User: How does an antibody grip a surface where greasy side chains sit among charged ones, and burying either in the wrong company has a cost? The target is a cold-shock protein from Actinomycetota, and the binder is an antibody Fv.

Target: MQVNPLTLGISRGIVTQFDRETGLGIIACADGTELRFHCIAITDGSRSVEVGASVCFRVFPGMKGNAEAGVVEKL

Starting design: VH: EVQLVESGGGLVQPGGSLRLSCAASGFTFSDYFMHWVRQAPGKGLEWVAGIEVYSGDTYYADSVKGRFTISADTSKNTAYLQMNSLRAEDTAVYYCARAAPYPYGLLGYWGQGTLVTVSS VL: DIQMTQSPSSLSASVGDRVTITCRASQDIRNALAWYQQKPGKAPKLLISWADDLESGVPSRFSGSGSGTDFTLTISSLQPEDFATYYCQQYWDGPLTFGQGTKVEIK

Co-folded model of the target and the binder:
């Protein structure tokens, strides 16, 4: 997977929600921003992550005009 | 092997309806974003509609809003395009294409296309 | 909506020529730009993503460059199988939009 340079470097946050049925989750950043991610973005292939986990990620354009998280790596 | 196979194209009169199907295989259908892109004879590519299969959210080009409906049936691994109130300018080859959730719009896999002809 | 303007609309070239195609976005799309190749009767094939990343299996004679609003596809030494129509496409913001296409023909 090629790294997308849409943001300056790698971003960090805490997983605050993860719905196993839809595969959708939310990462909250220290600056108060929140980004959605899909479980296939989790780099270890597990499709799963604990609420409260620290992650790093990169920011990608989303269809709704919001940024989304991709290349999500558990710390 | 990822495969996308469109069907349902044909000849229809103006004001008529058709339903296109895109049968998907070789991947977990509910993880992806599916799109329809059309190409009028001798013309360029035009995005028509998209669906986030995992959320059910749908998106449409202005040219088709209110006339076309995109949908997905995860039990059949199939996306659909219901086309109503068809016009001559809807005549095109219709392709389905797959994108990952990130980026939603990078169209890495395409079907072979199905021809829709709208003519009196 | 983000408009994509491609030039030239067509060109004639010989095998071995260096071919350059340009694409301009109506607003800053960062590097969210793809290039596709389409041969008659076939679906488009993704060549380049993120303005300059070659897709797996694409020959190294293809390259992309640019960011922001101005982008270029280059074929360093045109081969017989490269005679096709090329499209740029932005995926920065919906709706997805394509350039009008550039037909590369044998001289």
């Amino acid at each position: 997977m090629q790294v997308n340079p849409l943001t300056l470097g790698i971003s960090r946050g805490i997983v605050t929600q993860f719905d196993r049925e839809t595969g959708l989750g939310i990462i909250a950043c220290a600056d108060g921003t929140e980004l959605r991610f899909h479980c296939i973005a989790i780099t270890d292939g597990s499709r799963s992550v604990e609420v409260g986990a620290s992650v790093c990620f990169r920011v990608f354009p989303g269809m709704k005009g919001n940024a989304e998280a991709g290349v999500v790596e558990k710390l | 092997e990822v495969q996308l196979v469109e069907s349902g194209g044909g000849l229809v009169q103006p004001g008529g309806s058709l339903r296109l199907s895109c049968a998907a295989s070789g991947f977990t259908f509910s993880d992806y974003f599916m799109h329809w892109v059309r190409q009028a004879p001798g013309k360029g590519l035009e995005w028509v509609a998209g669906i986030e299969v995992y959320s059910g959210d749908t998106y449409y080009a202005d040219s088709v809003k209110g006339r076309f409906t995109i949908s997905a049936d995860t039990s059949k691994n199939t996306a659909y395009l219901q086309m109503n109130s068809l016009r001559a300018e809807d005549t095109a080859v219709y392709y389905c294409a797959r994108a990952a959730p990130y980026p939603y719009g990078l169209l890495g896999y395409w079907g072979q296309g199905t021809l829709v002809t709208v003519s009196s | 909506d983000i408009q994509m303007t491609q030039s030239p609309s067509s060109l004639s070239a010989s095998v071995g020529d260096r071919v350059t195609i340009t694409c301009r976005a109506s607003q800053d799309i960062r590097n969210a730009l793809a290039w596709y190749q389409q041969k008659p009767g076939k679906a488009p094939k993704l060549l380049i993503s993120w303005a300059d990343d070659l897709e797996s299996g694409v020959p190294s004679r293809f390259s992309g460059s640019g960011s922001g609003t101005d982008f270029t596809l280059t074929i360093s030494s045109l081969q017989p199988e490269d005679f096709a129509t090329y499209y740029c496409q932005q995926y920065w913001d919906g709706p997805l939009t394509f350039g009008q296409g550039t037909k590369v023909e044998i001289k």

Advisor: It has to fit the nonpolar parts closely while giving buried polar groups a partner. The structures and binding effects here, however plausible, are computed rather than measured. H: and L: mark the binder's heavy and light chains, each numbered sequentially, and unprefixed residues are the target's.

User: Suppose the first trial introduces H:F33V + H:Y104F. What happens to binding?

Advisor: It likely improves. In CDR-H1, H:Phe33 rests against Met63, which the smaller valine only grazes. In CDR-H3, H:Phe104 covers Pro61, Gly62 and Met63 just as tyrosine does. Less crowding or shedding a hydroxyl beside nonpolar residues could help, but this trial cannot separate them. Both swaps enter the working design, the baseline for comparison.

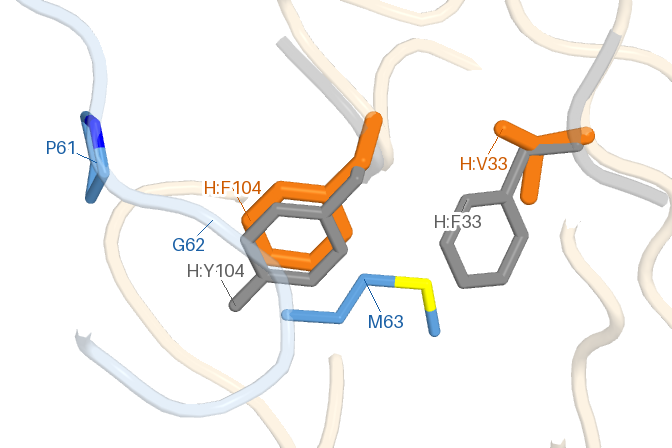
H:F33V + H:Y104F beside Pro61, Gly62 and Met63, with old side chains gray, new ones orange and target residues blue. The close-ups each come from a single predicted structure, whose polar contacts are dashed; only those that persist from model to model count as bonds in the text.

User: Is binding preserved with H:D31Q + L:G94S?

Advisor: No, it is predicted to fall sharply. H:Asp31 in CDR-H1 touches His38 and Ile40 and forms a salt bridge with Arg47. Neutral glutamine trades that bridge for a hydrogen bond and leaves Ile40. Position L:94 in CDR-L3 only brushes Met63 either way. The lost charge is the likelier cause, and neither swap is kept.

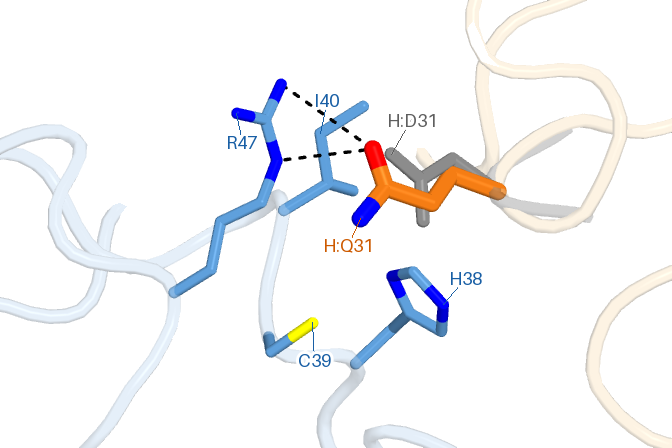
H:D31Q with His38, Ile40 and Arg47.

User: Predict the effect of L:D52H + L:W92Y on complex formation.

Advisor: It is predicted to be disfavoured, so both are dropped. In CDR-L2, histidine loses L:Asp52's faint contact with Gln2. In CDR-L3, L:Trp92 spans Leu6 and Pro61, while the smaller tyrosine reaches only Leu6. L:Asn31 also leaves Pro5. Reduced nonpolar coverage may be responsible.

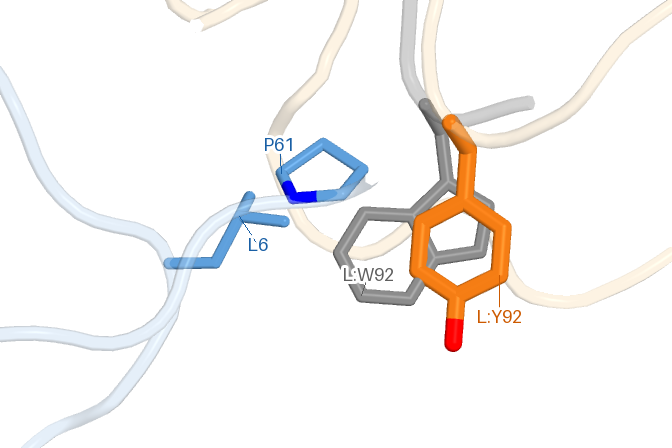
L:W92Y with Leu6 and Pro61.

User: Before I order L:N31I, does it hurt binding?

Advisor: Yes, predicted binding suffers badly. L:Asn31 in CDR-L1 lies against Pro5, whereas isoleucine finds no lasting contact. Its branched shape may fit poorly, though that small loss hardly explains so large a drop. Asparagine stays.

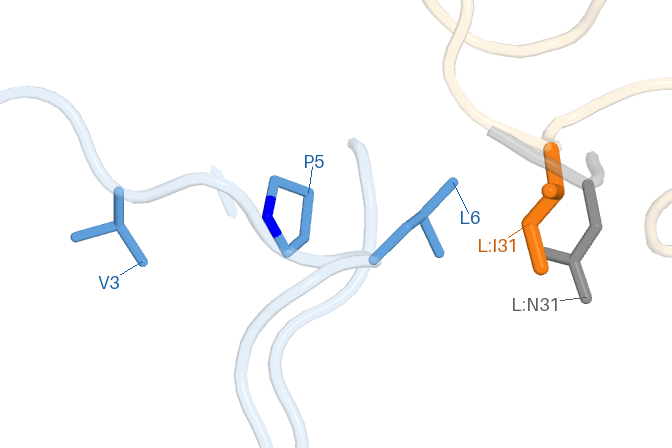
L:N31I with Val3, Pro5 and Leu6.

User: What if L:D53V + L:G94W goes in?

Advisor: Binding probably weakens, and the pair is set aside. L:Asp53 in CDR-L2 touches Gln2 and hydrogen-bonds to its backbone. Valine's side chain cannot make that bond and loses contact. Tryptophan at L:94, for all its bulk, still only skims Met63.

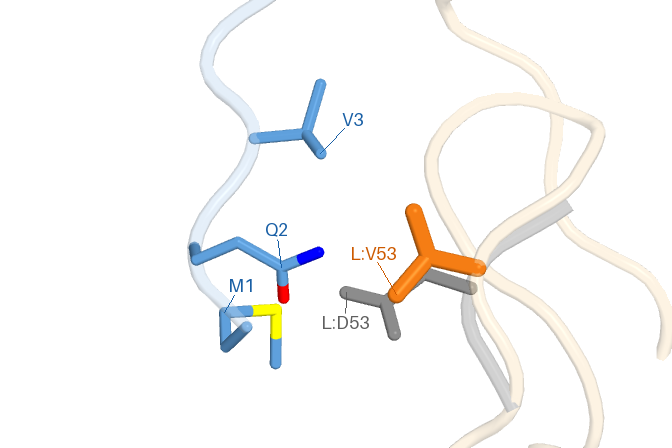
L:D53V with Met1, Gln2 and Val3.

User: Does binding survive H:D57T + H:F104M?

Advisor: It is predicted to drop steeply. Threonine loses H:Asp57's light CDR-H2 contacts with Arg36 and Lys64. H:Met104 keeps Met63 but leaves Pro61 and Gly62, which may prefer a flat ring to a flexible chain. L:Leu96 gains Met63, while H:Tyr32 loses Ile40. Neither swap stays.

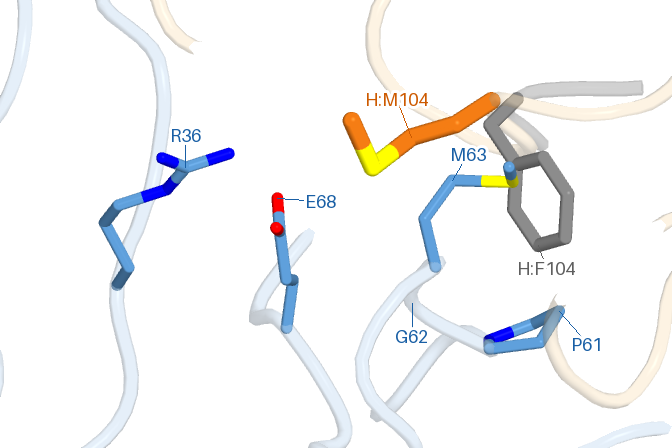
H:F104M with Pro61, Gly62 and Met63.

User: What does H:Y54H do to complex formation?

Advisor: It is predicted to disfavour it strongly, so tyrosine remains. Both rings at this CDR-H2 position meet Leu24 and His38, so the contacts alone don't explain it. Smaller, more polar histidine may cover the leucine less well.

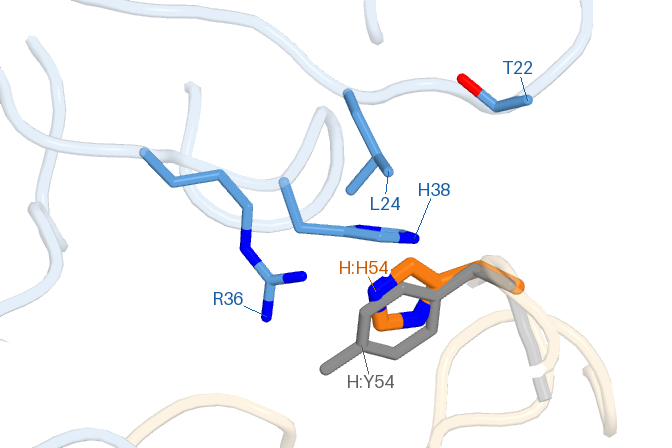
H:Y54H with Leu24 and His38.

User: Would ordering H:D31E cost me binding?

Advisor: Yes, a large loss is predicted. Glutamate keeps the Arg47 salt bridge but leaves His38 and Ile40. Elsewhere H:Glu52 gains Met63, H:Asp57 gains Lys64, and L:Asn31 loses Pro5. The extra methylene seems to shift the fit, suggesting that length matters along with charge. Aspartate stays.

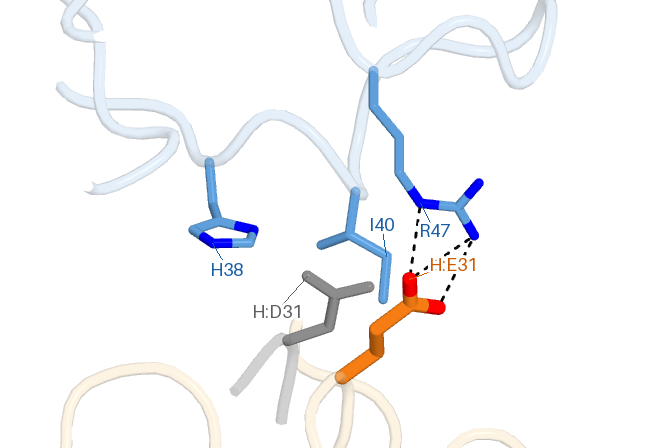
H:D31E with His38, Ile40 and Arg47.

User: Suppose the binder carries H:F104H + L:N31K. What follows?

Advisor: Binding likely weakens, and both are discarded. H:His104 keeps Met63, hydrogen-bonds to Arg36 and touches Glu68, but gives up Pro61 and Gly62. L:Lys31 shifts from Pro5 to Leu6, and L:Leu96 gains Met63. The new polar contacts apparently don't repay what the pair loses.

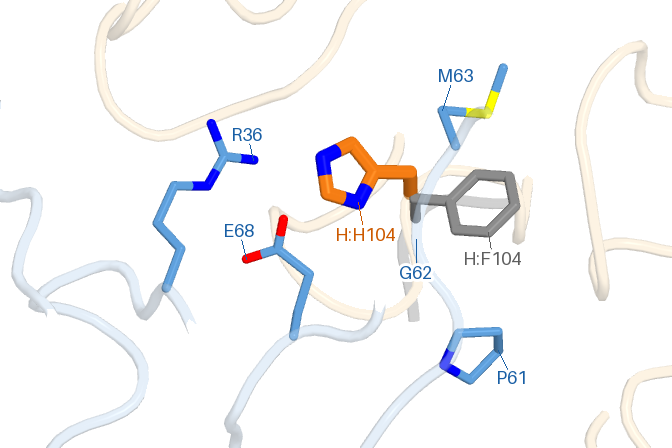
H:F104H with Arg36, Pro61, Gly62, Met63 and Glu68.

User: Is binding maintained with H:S30T + H:Y102W?

Advisor: No, it is predicted to be greatly reduced. Position H:30 in CDR-H1 grazes His38 either way. In the working design, H:Tyr102 of CDR-H3 nestles among Phe37, Ala41, Phe60, Glu68 and Gly70, hydrogen-bonding to Glu68 and the His38 backbone. Tryptophan gains Ile40 but loses Phe37 and those bonds, and H:Phe104 leaves Pro61. A bulkier ring lacking the hydroxyl is the probable culprit. Neither swap is kept.

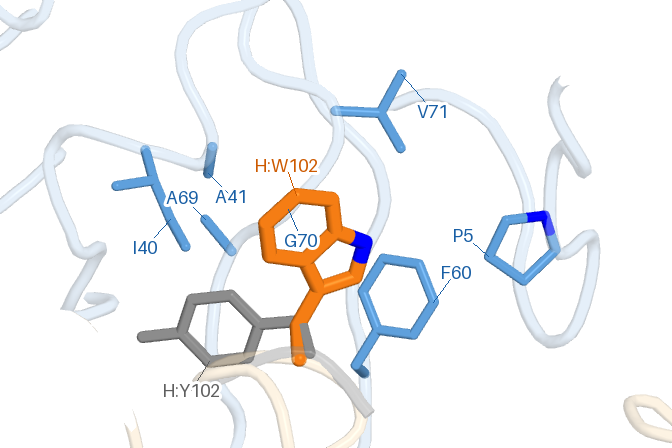
H:Y102W with Ile40, Ala41, Phe60 and Gly70.

User: Predict how H:D31V affects the complex.

Advisor: Its formation is predicted to be heavily disfavoured, so aspartate remains. The variant has no reliable modelled placement, leaving its contacts unknown. Valine cannot replace the salt bridge to Arg47, which plausibly matters.

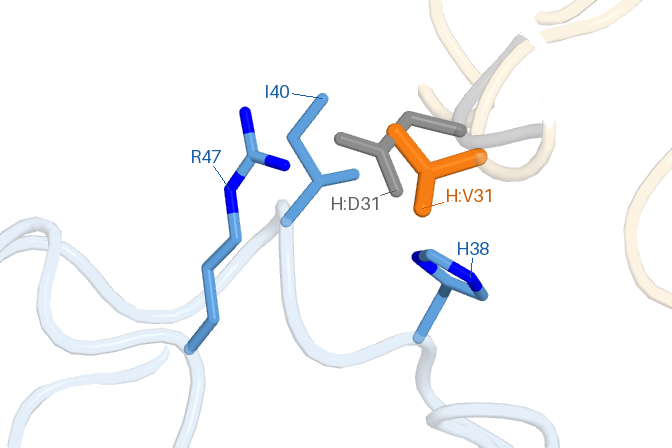
H:D31V with His38, Ile40 and Arg47.

User: Before H:S55Y + H:Y59V goes on the order sheet, does it harm binding?

Advisor: Yes, severely in the prediction. In CDR-H2, tyrosine turns H:Ser55's glancing contact with Leu24 and Arg36 into a fuller one, while valine keeps H:Tyr59's contact with Met63 but loses Lys64. H:Asp57 gains Lys64 and CDR-L1 rearranges its contacts, while H:Asp31 leaves Ile40 and H:Pro101 leaves His38. The pair may tilt the interface, and it is dropped.

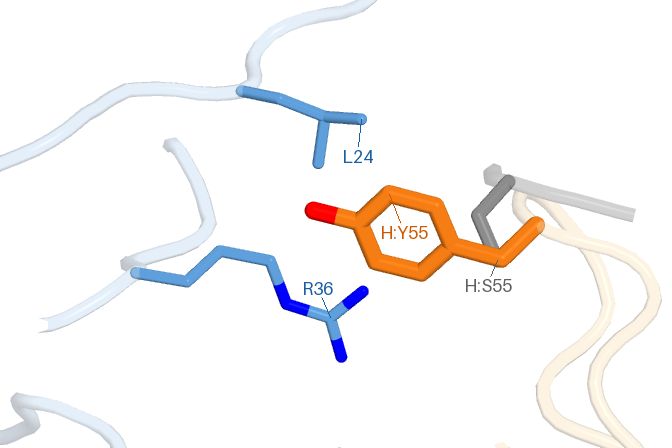
H:S55Y with Leu24 and Arg36.

User: What happens if L:G94I is introduced?

Advisor: Binding likely improves. Glycine hardly reaches Met63, but isoleucine settles against it. H:Val33 now meets Met63 properly too, and H:Tyr102 gains Ala69. A medium-sized nonpolar side chain appears to complete a pocket around the methionine. This swap joins the working design.

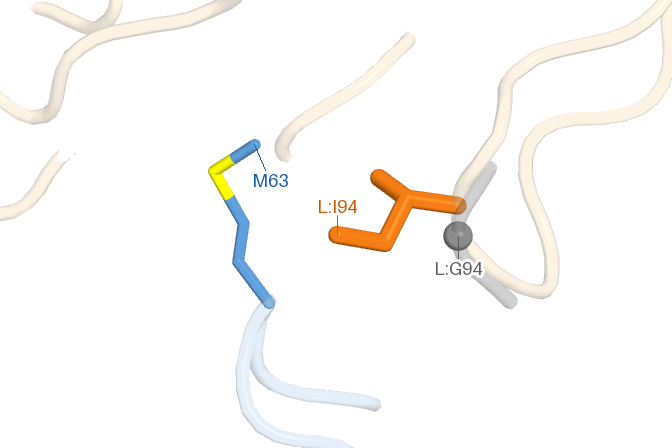
L:G94I with Met63.

User: Does binding hold with H:D31H + H:E52Q?

Advisor: No, a steep decline is predicted, and the complex is too uncertain to read new contacts. The swaps remove the acids that pair with Arg47 and, from CDR-H2, Arg36. Any relief of repulsion between H:Glu52 and nearby Glu68 seems insufficient. Both acids stay.

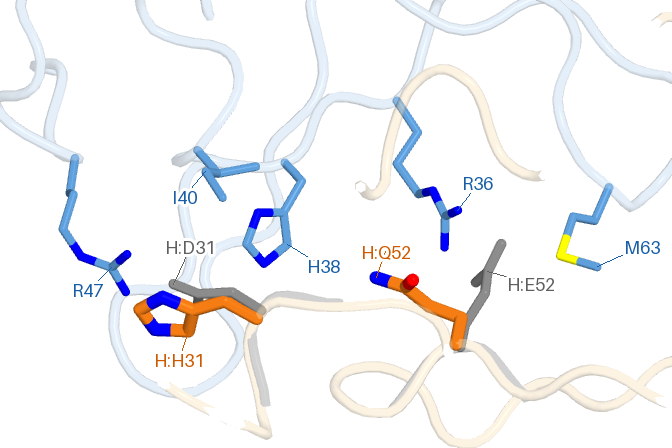
H:D31H + H:E52Q, laid onto the earlier design's pose, with Arg36, His38 and Arg47.

User: What do you predict for complex formation with H:V33F?

Advisor: It is predicted to be strongly disfavoured. The restored phenylalanine touches Met63 as valine does, but H:Tyr102 shifts toward Ile40, losing Phe37 and His38, backbone hydrogen bond included. The ring may crowd CDR-H3 out of position. This isolates valine's advantage, at least alongside H:Phe104 and L:Ile94, and it stays.

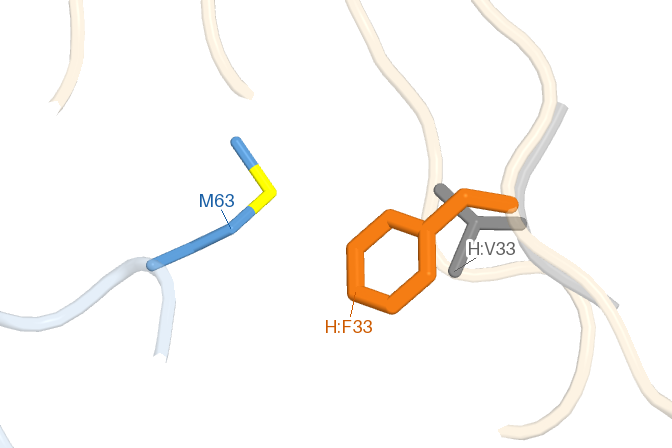
H:V33F with Met63.

User: If I order L:I94Q, does binding suffer?

Advisor: Yes, it is predicted to weaken. Glutamine only brushes Met63, and H:Val33 loses its hold there, although H:His35 gains contact. A polar amide probably lines this pocket less well, so isoleucine remains.

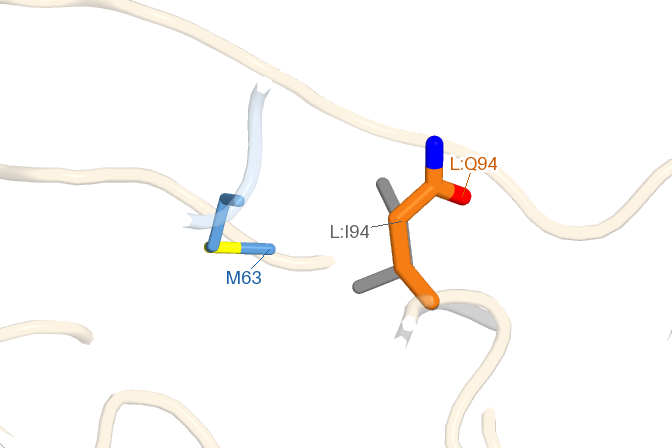
L:I94Q with Met63.

User: Suppose H:P101L is introduced. How does binding respond?

Advisor: It probably weakens drastically, so proline is kept. H:Pro101 in CDR-H3 sits against His38 and Ile40, while the leucine variant yields no trustworthy arrangement. Proline's rigid backbone may also help aim neighbouring H:Tyr102.

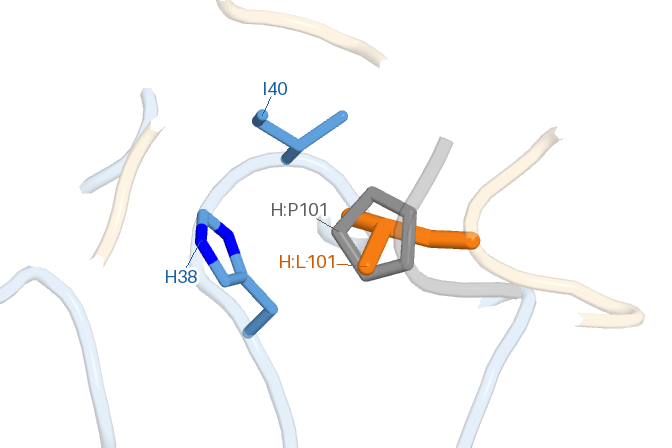
H:P101L with His38 and Ile40.

User: Is binding preserved with H:Y102L?

Advisor: No, it is predicted to be much reduced. Leucine retains only Phe60 and Glu68, losing Phe37, His38, Ala41, Ala69, Gly70 and the hydrogen bonds. Greasiness alone seems unable to replace tyrosine's shape and hydroxyl, so tyrosine stays.

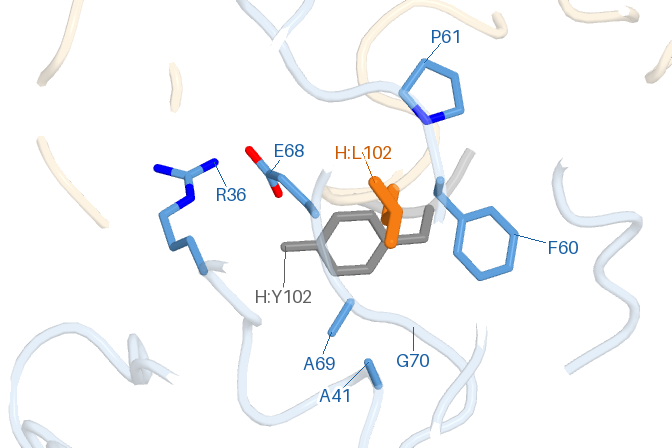
H:Y102L with Ala41, Phe60, Glu68, Ala69 and Gly70.

User: Which design comes out best overall?

Advisor: The one carrying H:F33V + H:Y104F + L:G94I. It is predicted to bind far better than the start, with a confidently modelled interface.

Final design: VH: EVQLVESGGGLVQPGGSLRLSCAASGFTFSDYVMHWVRQAPGKGLEWVAGIEVYSGDTYYADSVKGRFTISADTSKNTAYLQMNSLRAEDTAVYYCARAAPYPFGLLGYWGQGTLVTVSS VL: DIQMTQSPSSLSASVGDRVTITCRASQDIRNALAWYQQKPGKAPKLLISWADDLESGVPSRFSGSGSGTDFTLTISSLQPEDFATYYCQQYWDIPLTFGQGTKVEIK

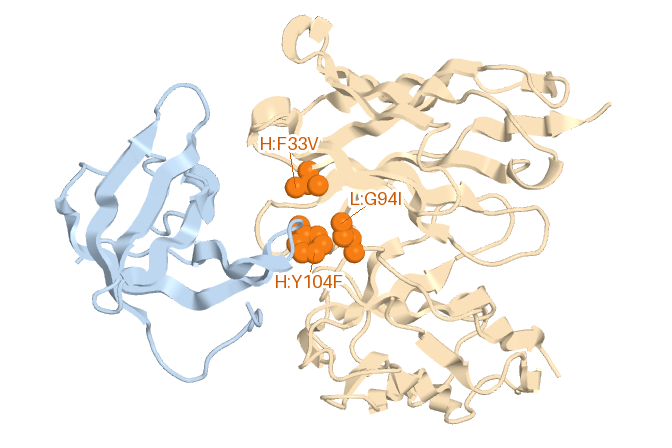
The whole final complex, with the target pale blue, the binder pale orange and side chains that differ from the start as orange spheres.

User: So what does this target want from a binder?

Advisor: The predictions favour a snug nonpolar pocket around Met63, with compact valine at H:33, isoleucine at L:94, and the rings of H:Tyr59 and H:Phe104, the latter also covering Pro61 and Gly62. They favour tyrosine at H:102, filling the space by Phe37 and Phe60 while hydrogen-bonding to Glu68 and the His38 backbone. Rigid H:Pro101 suits His38 and Ile40, and H:Tyr54 suits Leu24.

Around that core, they favour acids facing the target's bases: short H:Asp31 at Arg47, H:Glu52 at Arg36 and H:Asp57 at Lys64, though the last two are tested only in paired swaps.

They argue against lengthening or neutralising H:Asp31, a bulky ring at H:33, a polar amide at L:94, isoleucine at L:31, histidine at H:54, and replacing H:Pro101 or H:Tyr102 with leucine. Predicted binding here depends more on a side chain's fit than on added bulk.